Editing a nanobody against a bacterial DUF985 protein

The target was a bacterial DUF985 domain-containing protein, and the sequence used may be just one domain of it.

Target sequence: MTADEVIALLGLVPHPEGGHFRETFRDPTEVAPGRAASTAIYFLLAKGERSHWHRVDAAEVWHWHGGAPLRLSVAADRATPETVTLGQNLAAGERPQAVVPAHAWQAAESLGDWTLVGCTVAPGFSFETFELAPPDFAP

Starting nanobody (VHH): EVQLVESGGGVVQPGGSLRLSCVASRITLSNYMIAWYRQTPGNQRDWLATIYGKKVTRYADSVKGRFTVSRDNAKNTVYLQMNSLRPEDTALYYCRDPLEEYWGQGTLVTVSS

The predicted pose of the binder on its target:
Amino acid sequence: MTADEVIALLGLVPHPEGGHFRETFRDPTEVAPGRAASTAIYFLLAKGERSHWHRVDAAEVWHWHGGAPLRLSVAADRATPETVTLGQNLAAGERPQAVVPAHAWQAAESLGDWTLVGCTVAPGFSFETFELAPPDFAP
Amino acid sequence: EVQLVESGGGVVQPGGSLRLSCVASRITLSNYMIAWYRQTPGNQRDWLATIYGKKVTRYADSVKGRFTVSRDNAKNTVYLQMNSLRPEDTALYYCRDPLEEYWGQGTLVTVSS
Repeated sequence: MTADEVIALLGLVPHPEGGHFRETFRDPTEVAPGRAASTAIYFLLAKGERSHWHRVDAAEVWHWHGGAPLRLSVAADRATPETVTLGQNLAAGERPQAVVPAHAWQAAESLGDWTLVGCTVAPGFSFETFELAPPDFAP
Repeated sequence: EVQLVESGGGVVQPGGSLRLSCVASRITLSNYMIAWYRQTPGNQRDWLATIYGKKVTRYADSVKGRFTVSRDNAKNTVYLQMNSLRPEDTALYYCRDPLEEYWGQGTLVTVSS
């Protein structure tokens, strides 16, 4: 399957960080007024696309689902970025999930034609607290 | 179920300006992404612009530099400011959350000399 076929099949829409997504779950339980206990999305990055540096006010777990491996970069405040490769080849050091701490900068890119992941956020994701870095930002 | 209502359409000369409004009645729009689309008869709806949360915006190449999407949280309203209008901008204009399947009635913009 191509990236465009996956996007069409799953009904994904563009994300402001780059790539395509769809929220698949928003917990009806709230931990505060208007704040869901958790959310989940599908997220797809195609070849040449990047999830640009961004941060959220909650921990986020990336779950590799299919396609190529994905390089996830994480930078705590003013720290040098560290990377992890998401994928299924455990012997090569790939791991199928990784946690980004609340408020840490994160960025990602597919290492092939495309990568599909799930992203879960708890407390649930809100565009109100989403912060996208300027285009020339590098931590 | 969220209900979004488009307004502000009308007839304008080429080179003119209009501001469209997208008003919600049951949600706080600042927590959502809202996109503008347009449709000419016999064609699919074309994406024009999206605003995410407070200030992050994206635009289709066909309208970049001429159209601006913005938000007024006090009025719970998203705007589409359309400048330098051309006859090809004549269409029915819609707003919605891109993840929803609901479409409103839209607001008609006619650009004619």

The site on the target included the strand residues Val13, Pro14, Phe21, Arg22 and Glu23, and the loop residues Gly11, Pro16, Ser126, Phe127, Glu128 and Leu132. Numbering runs sequentially along each chain and follows no antibody scheme. All structures and outcomes here came from computational prediction, and none was measured.

In the starting binder, Met33 in CDR1 rested on target Phe21, and Leu99 in CDR3 lay against target Val13 and Arg22. In CDR2, Tyr52 covered target Pro16 and Phe127, while Arg58 leaned on that proline and hydrogen-bonded to its backbone. Each trial made one edit to the reference, meaning the best design up to that point, and was compared with it.

1. With aspartate in place of Pro98 in CDR3, the design was predicted to rank below the reference as a binder. The proline had only grazed target Val13, and the variant could not be placed on the target with confidence. Losing the ring may have relaxed the loop, and a carboxylate is a poor partner for valine. Pro98 stayed.

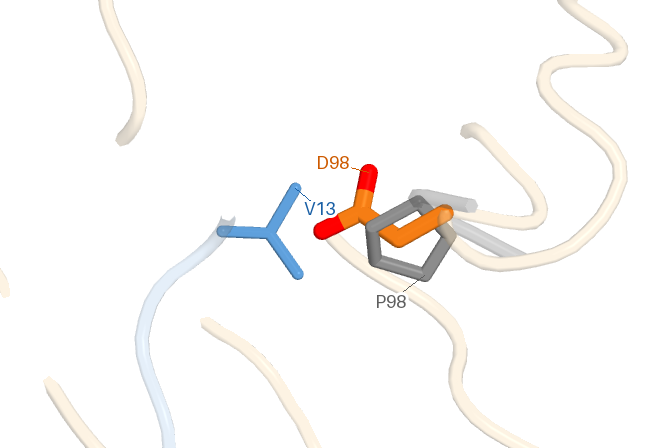
Aspartate in place of binder Pro98 near target Val13, with the old side chain in gray, the new one in orange and the target residue in blue. In every panel, a dashed line is a polar contact in that particular model; a bond that most other predictions lack is treated as absent in the text.

2. The model estimated that glycine in place of Asn31 in CDR1 boosted binding. The asparagine had brushed target Ser126 and Glu128, and the glycine brushed target Phe127 and Glu128. Such faint contacts explain little, though a smaller, more flexible residue may have settled more easily beside this target loop. The variant became the reference.

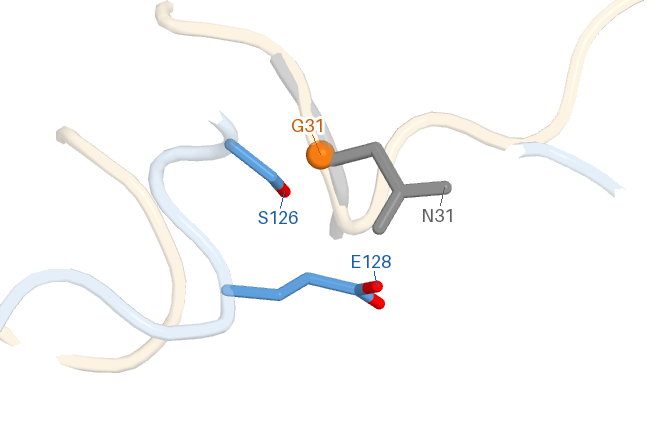
Glycine in place of binder Asn31, with target Ser126 and Glu128.

3. With isoleucine in place of Leu99 in CDR3, the binder's predicted grip loosened greatly. In this reference, leucine had nestled against target Val13, Phe21 and Arg22, whereas the variant had no reliable bound arrangement. Both side chains are hydrophobic and equal in size, so isoleucine's branch next to the backbone was probably the difficulty. The edit was dropped.

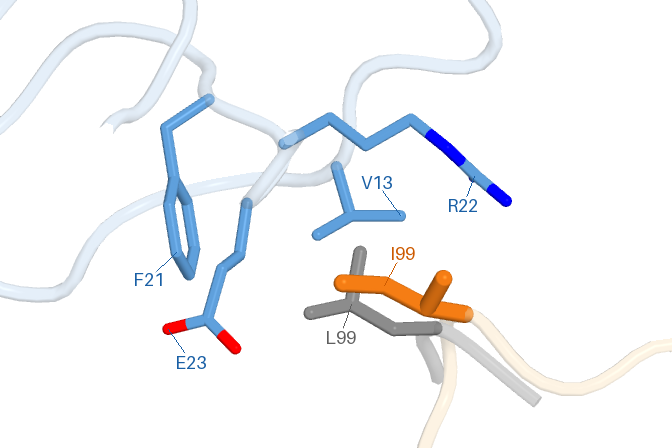
Isoleucine in place of binder Leu99, with target Val13, Phe21, Arg22 and Glu23.

4. With lysine in place of Ser30 in CDR1, the binder ranked above the reference in the prediction. Serine had both touched and hydrogen-bonded to target Glu128, and lysine kept the contact without the bond. Elsewhere, the backbone of binder Gly31 gained a hydrogen bond to Glu128, binder Val56 met target Pro16, and binder Leu99 lost its contact with target Phe21. A positive charge suits a neighbouring glutamate, but no salt bridge appeared, so the benefit may have come from this wider resettling. The edit was carried forward along with Gly31.

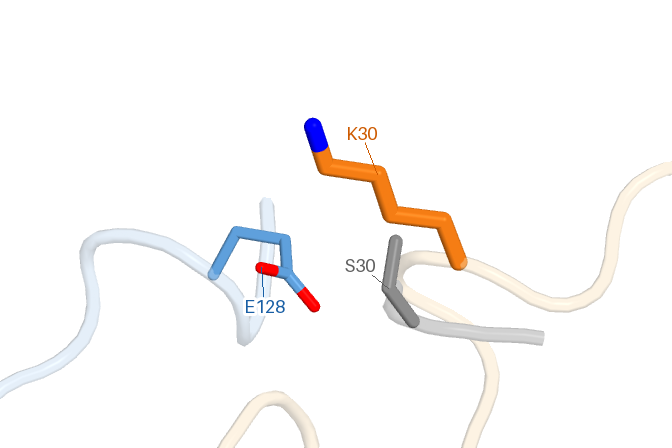
Lysine in place of binder Ser30, with target Glu128.

5. Isoleucine in place of Leu99, now tried on the Lys30 reference, was estimated to diminish binding sharply. Leucine had reached both Val13 and Arg22 of the target, while isoleucine held only Val13. This suggested that leucine's branch, farther from the backbone, let it span the two strand residues. Leu99 was retained.

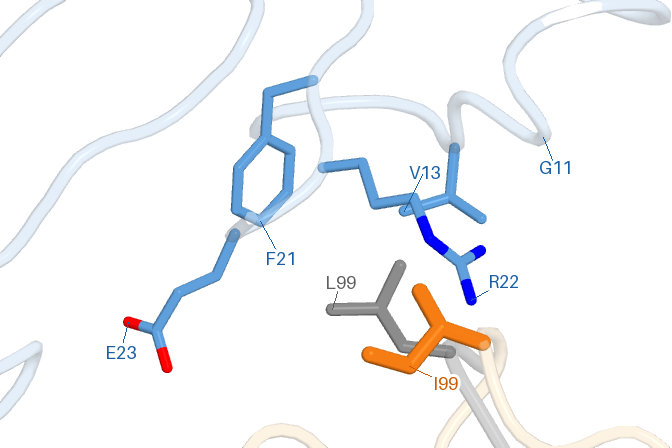
Isoleucine in place of binder Leu99, with target Gly11, Val13, Phe21, Arg22 and Glu23.

6. The modelled grip of the variant with valine in place of Met33 in CDR1 was far looser. Methionine had lain against target Phe21 and Phe127, and the variant's position on the target was uncertain. A long, flexible, sulfur-containing side chain fits well against aromatic rings, and valine was probably too short to do the same. Met33 stayed.

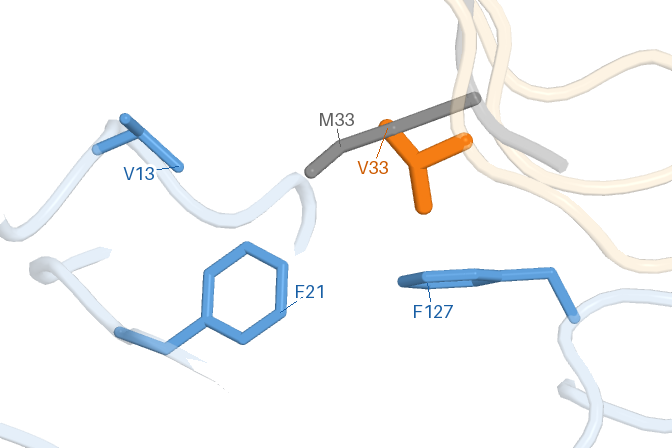
Valine in place of binder Met33, with target Val13, Phe21 and Phe127.

7. With glycine in place of Tyr52 in CDR2, the binder was predicted to rank far below the reference. Tyrosine had offered a broad surface to target Pro16 and Phe127, both natural partners for an aromatic ring. Removing that surface likely explains why no dependable complex emerged. The edit was discarded.

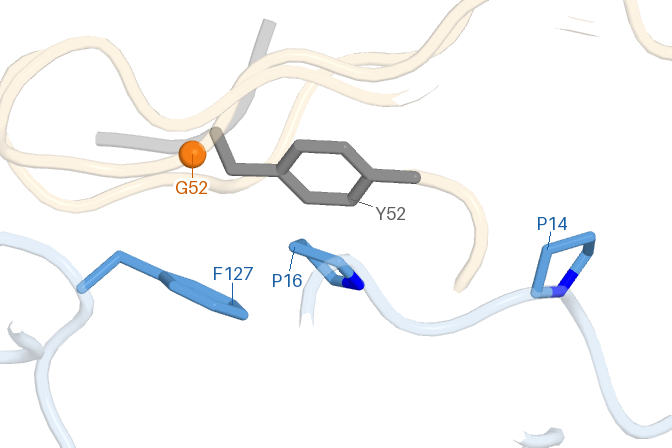
Glycine in place of binder Tyr52, with target Pro14, Pro16 and Phe127.

8. The model estimated that arginine in place of Pro98 greatly diminished binding. In this reference, the CDR3 proline sat against target Val13, and the variant could not be positioned reliably. Any attraction to nearby target Glu23 apparently failed to make up for losing a compact, rigid, nonpolar residue. The reference was unchanged.

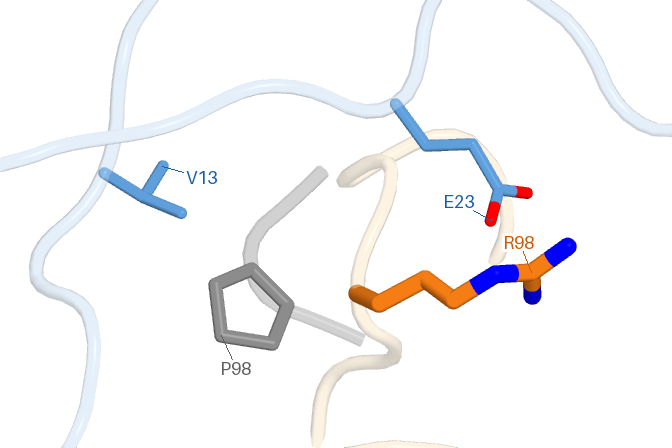
Arginine in place of binder Pro98, with the variant laid onto the earlier design's pose and target Val13 and Glu23 drawn.

9. With tyrosine in place of Lys54 in CDR2, the computed grip slackened a great deal. Lysine had only skimmed target Glu128, and tyrosine found no lasting contact, although binder Tyr52 gained a hydrogen bond to the backbone of target Pro14. The contacts did not explain so large a drop, but losing a positive charge near the glutamate may have contributed. Lys54 was kept.

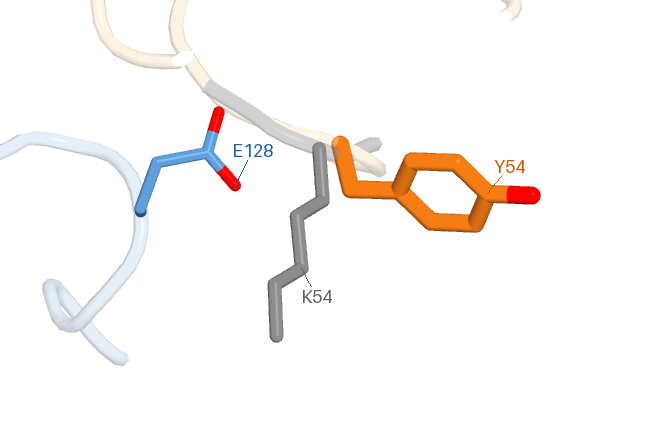
Tyrosine in place of binder Lys54, with target Glu128.

10. With serine in place of Pro98, the design's predicted rank as a binder fell far below the reference. Proline had rested on target Val13, while the serine variant yielded no trustworthy placement. Acidic, basic and small neutral replacements had now all lost ground, which pointed to proline's nonpolar ring or its restraint on CDR3. The proline again stayed.

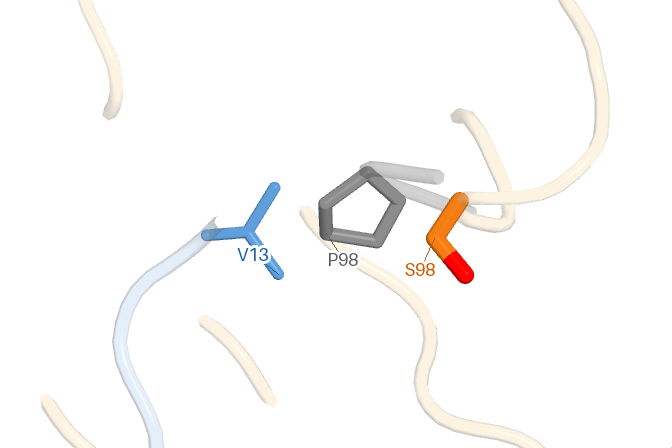
Serine in place of binder Pro98, with the variant laid onto the earlier design's pose and target Val13 drawn.

11. Lysine in place of Arg58 in CDR2 was estimated to diminish binding. Like arginine, lysine lay against target Pro16 and hydrogen-bonded to its backbone, so the contacts did not account for the difference. Arginine's flat guanidinium group may have made the same interactions with better geometry. Arg58 was retained.

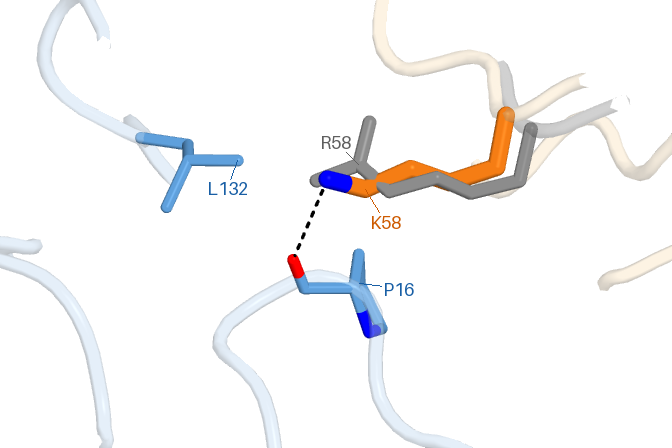
Lysine in place of binder Arg58, with target Pro16 and Leu132.

12. The grip of the variant with phenylalanine in place of Gly31 was predicted to loosen. The backbone hydrogen bond to target Glu128 disappeared, and the ring found no stable partner. Binder Lys30 also lost Glu128, while binder Tyr52 gained a hydrogen bond to the backbone of target Pro14. Glycine had now outranked both asparagine and phenylalanine, suggesting that a bulkier residue kept CDR1 from settling against the target loop. Gly31 stayed.

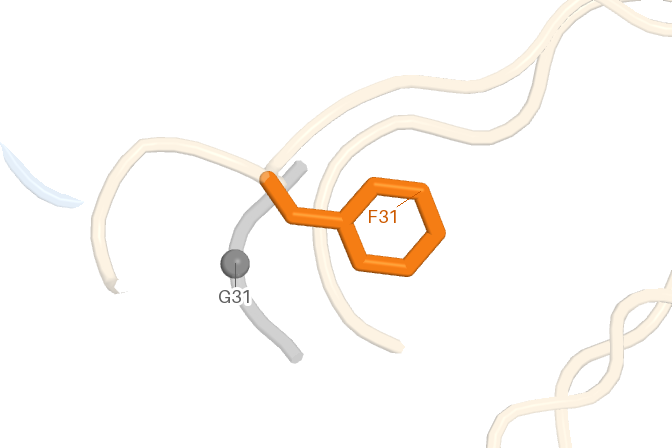
Phenylalanine in place of binder Gly31, with the old binder laid onto the new pose and no target residue close enough to draw.

13. With methionine in place of Gly53 in CDR2, the binder was expected to rank far below the reference. Glycine had lightly touched target Phe127 and Glu128, and the variant's binding arrangement was left in doubt. There may have been no room for a long side chain, or the loop may have needed glycine's backbone freedom. The edit was dropped.

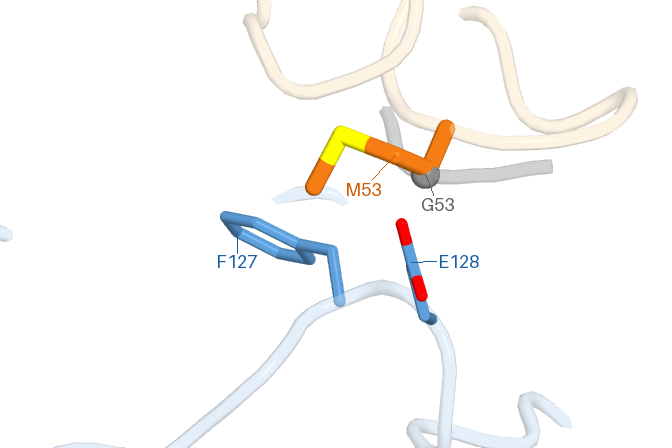
Methionine in place of binder Gly53, with target Phe127 and Glu128.

14. The model estimated that threonine in place of Tyr52 diminished binding severely. As with glycine here, the complex could not be modelled with confidence. Threonine kept a hydroxyl group but presumably lacked the reach and ring surface to cover target Pro16 and Phe127. Tyr52 was kept.

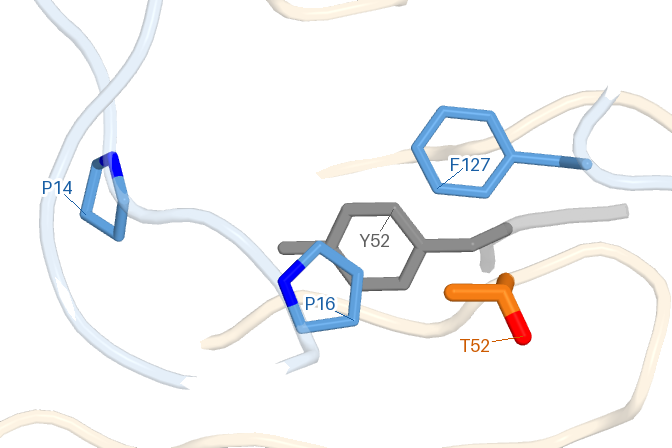
Threonine in place of binder Tyr52, with target Pro14, Pro16 and Phe127.

15. With serine in place of Tyr32 in CDR1, the predicted grip tightened. Neither residue made a persistent contact with the target, so the contacts gave no explanation. A smaller residue between binder Gly31 and Met33 may have helped the loop present those neighbours. This variant became the reference.

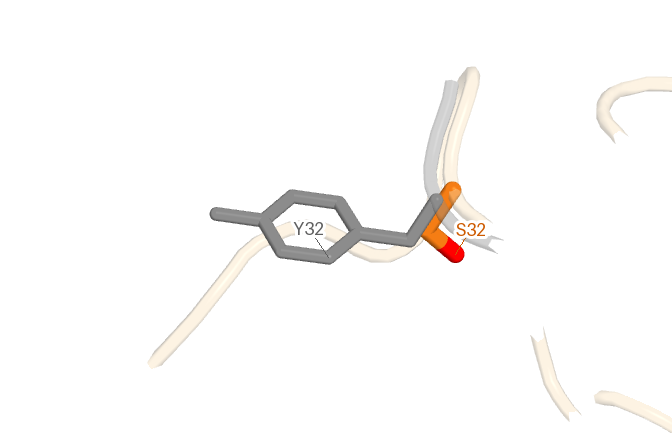
Serine in place of binder Tyr32, with no target residue close enough to draw.

The best design overall carried lysine in place of Ser30, glycine in place of Asn31 and serine in place of Tyr32, all in CDR1. It was predicted to be a far better binder than the start, and its interface was modelled with confidence.

Final sequence: EVQLVESGGGVVQPGGSLRLSCVASRITLKGSMIAWYRQTPGNQRDWLATIYGKKVTRYADSVKGRFTVSRDNAKNTVYLQMNSLRPEDTALYYCRDPLEEYWGQGTLVTVSS

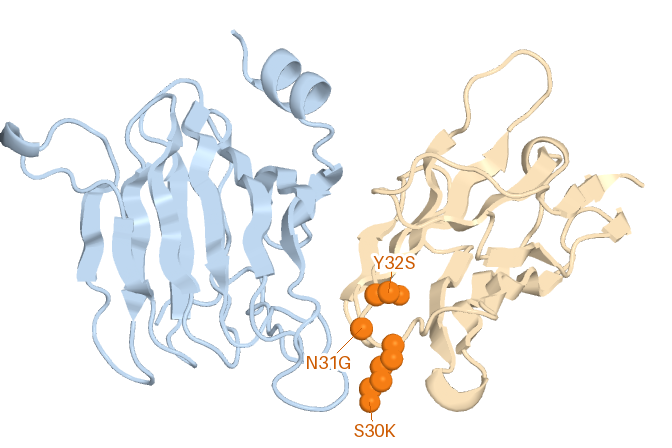
The whole final complex, with the target in pale blue, the binder in pale orange and the side chains that differ from the start as orange spheres.

For this target, the predictions favored a closely fitted, largely nonpolar interface. On the binder, that meant a long, flexible Met33 against target Phe21 and Phe127, an aromatic Tyr52 across target Pro16 and Phe127, a rigid Pro98 on target Val13, and Leu99 spanning target Val13 and Arg22. Arginine was preferred to lysine at binder position 58, where it bonded to the backbone of target Pro16. Binder Val56 also touched that proline but was never varied.

Around target Glu128, the predictions favored lysines at binder positions 30 and 54 and glycines at 31 and 53, with the Gly31 backbone supplying a hydrogen bond. Serine was preferred to tyrosine at binder position 32, away from direct contact. The edits to avoid, by these predictions, were adding bulk at either glycine, shortening Met33 or Tyr52, putting a polar or charged residue in place of Pro98, and trading Lys54 for tyrosine. Even isoleucine in place of Leu99 was strongly disfavored, so side-chain shape appeared to matter as well as chemical class.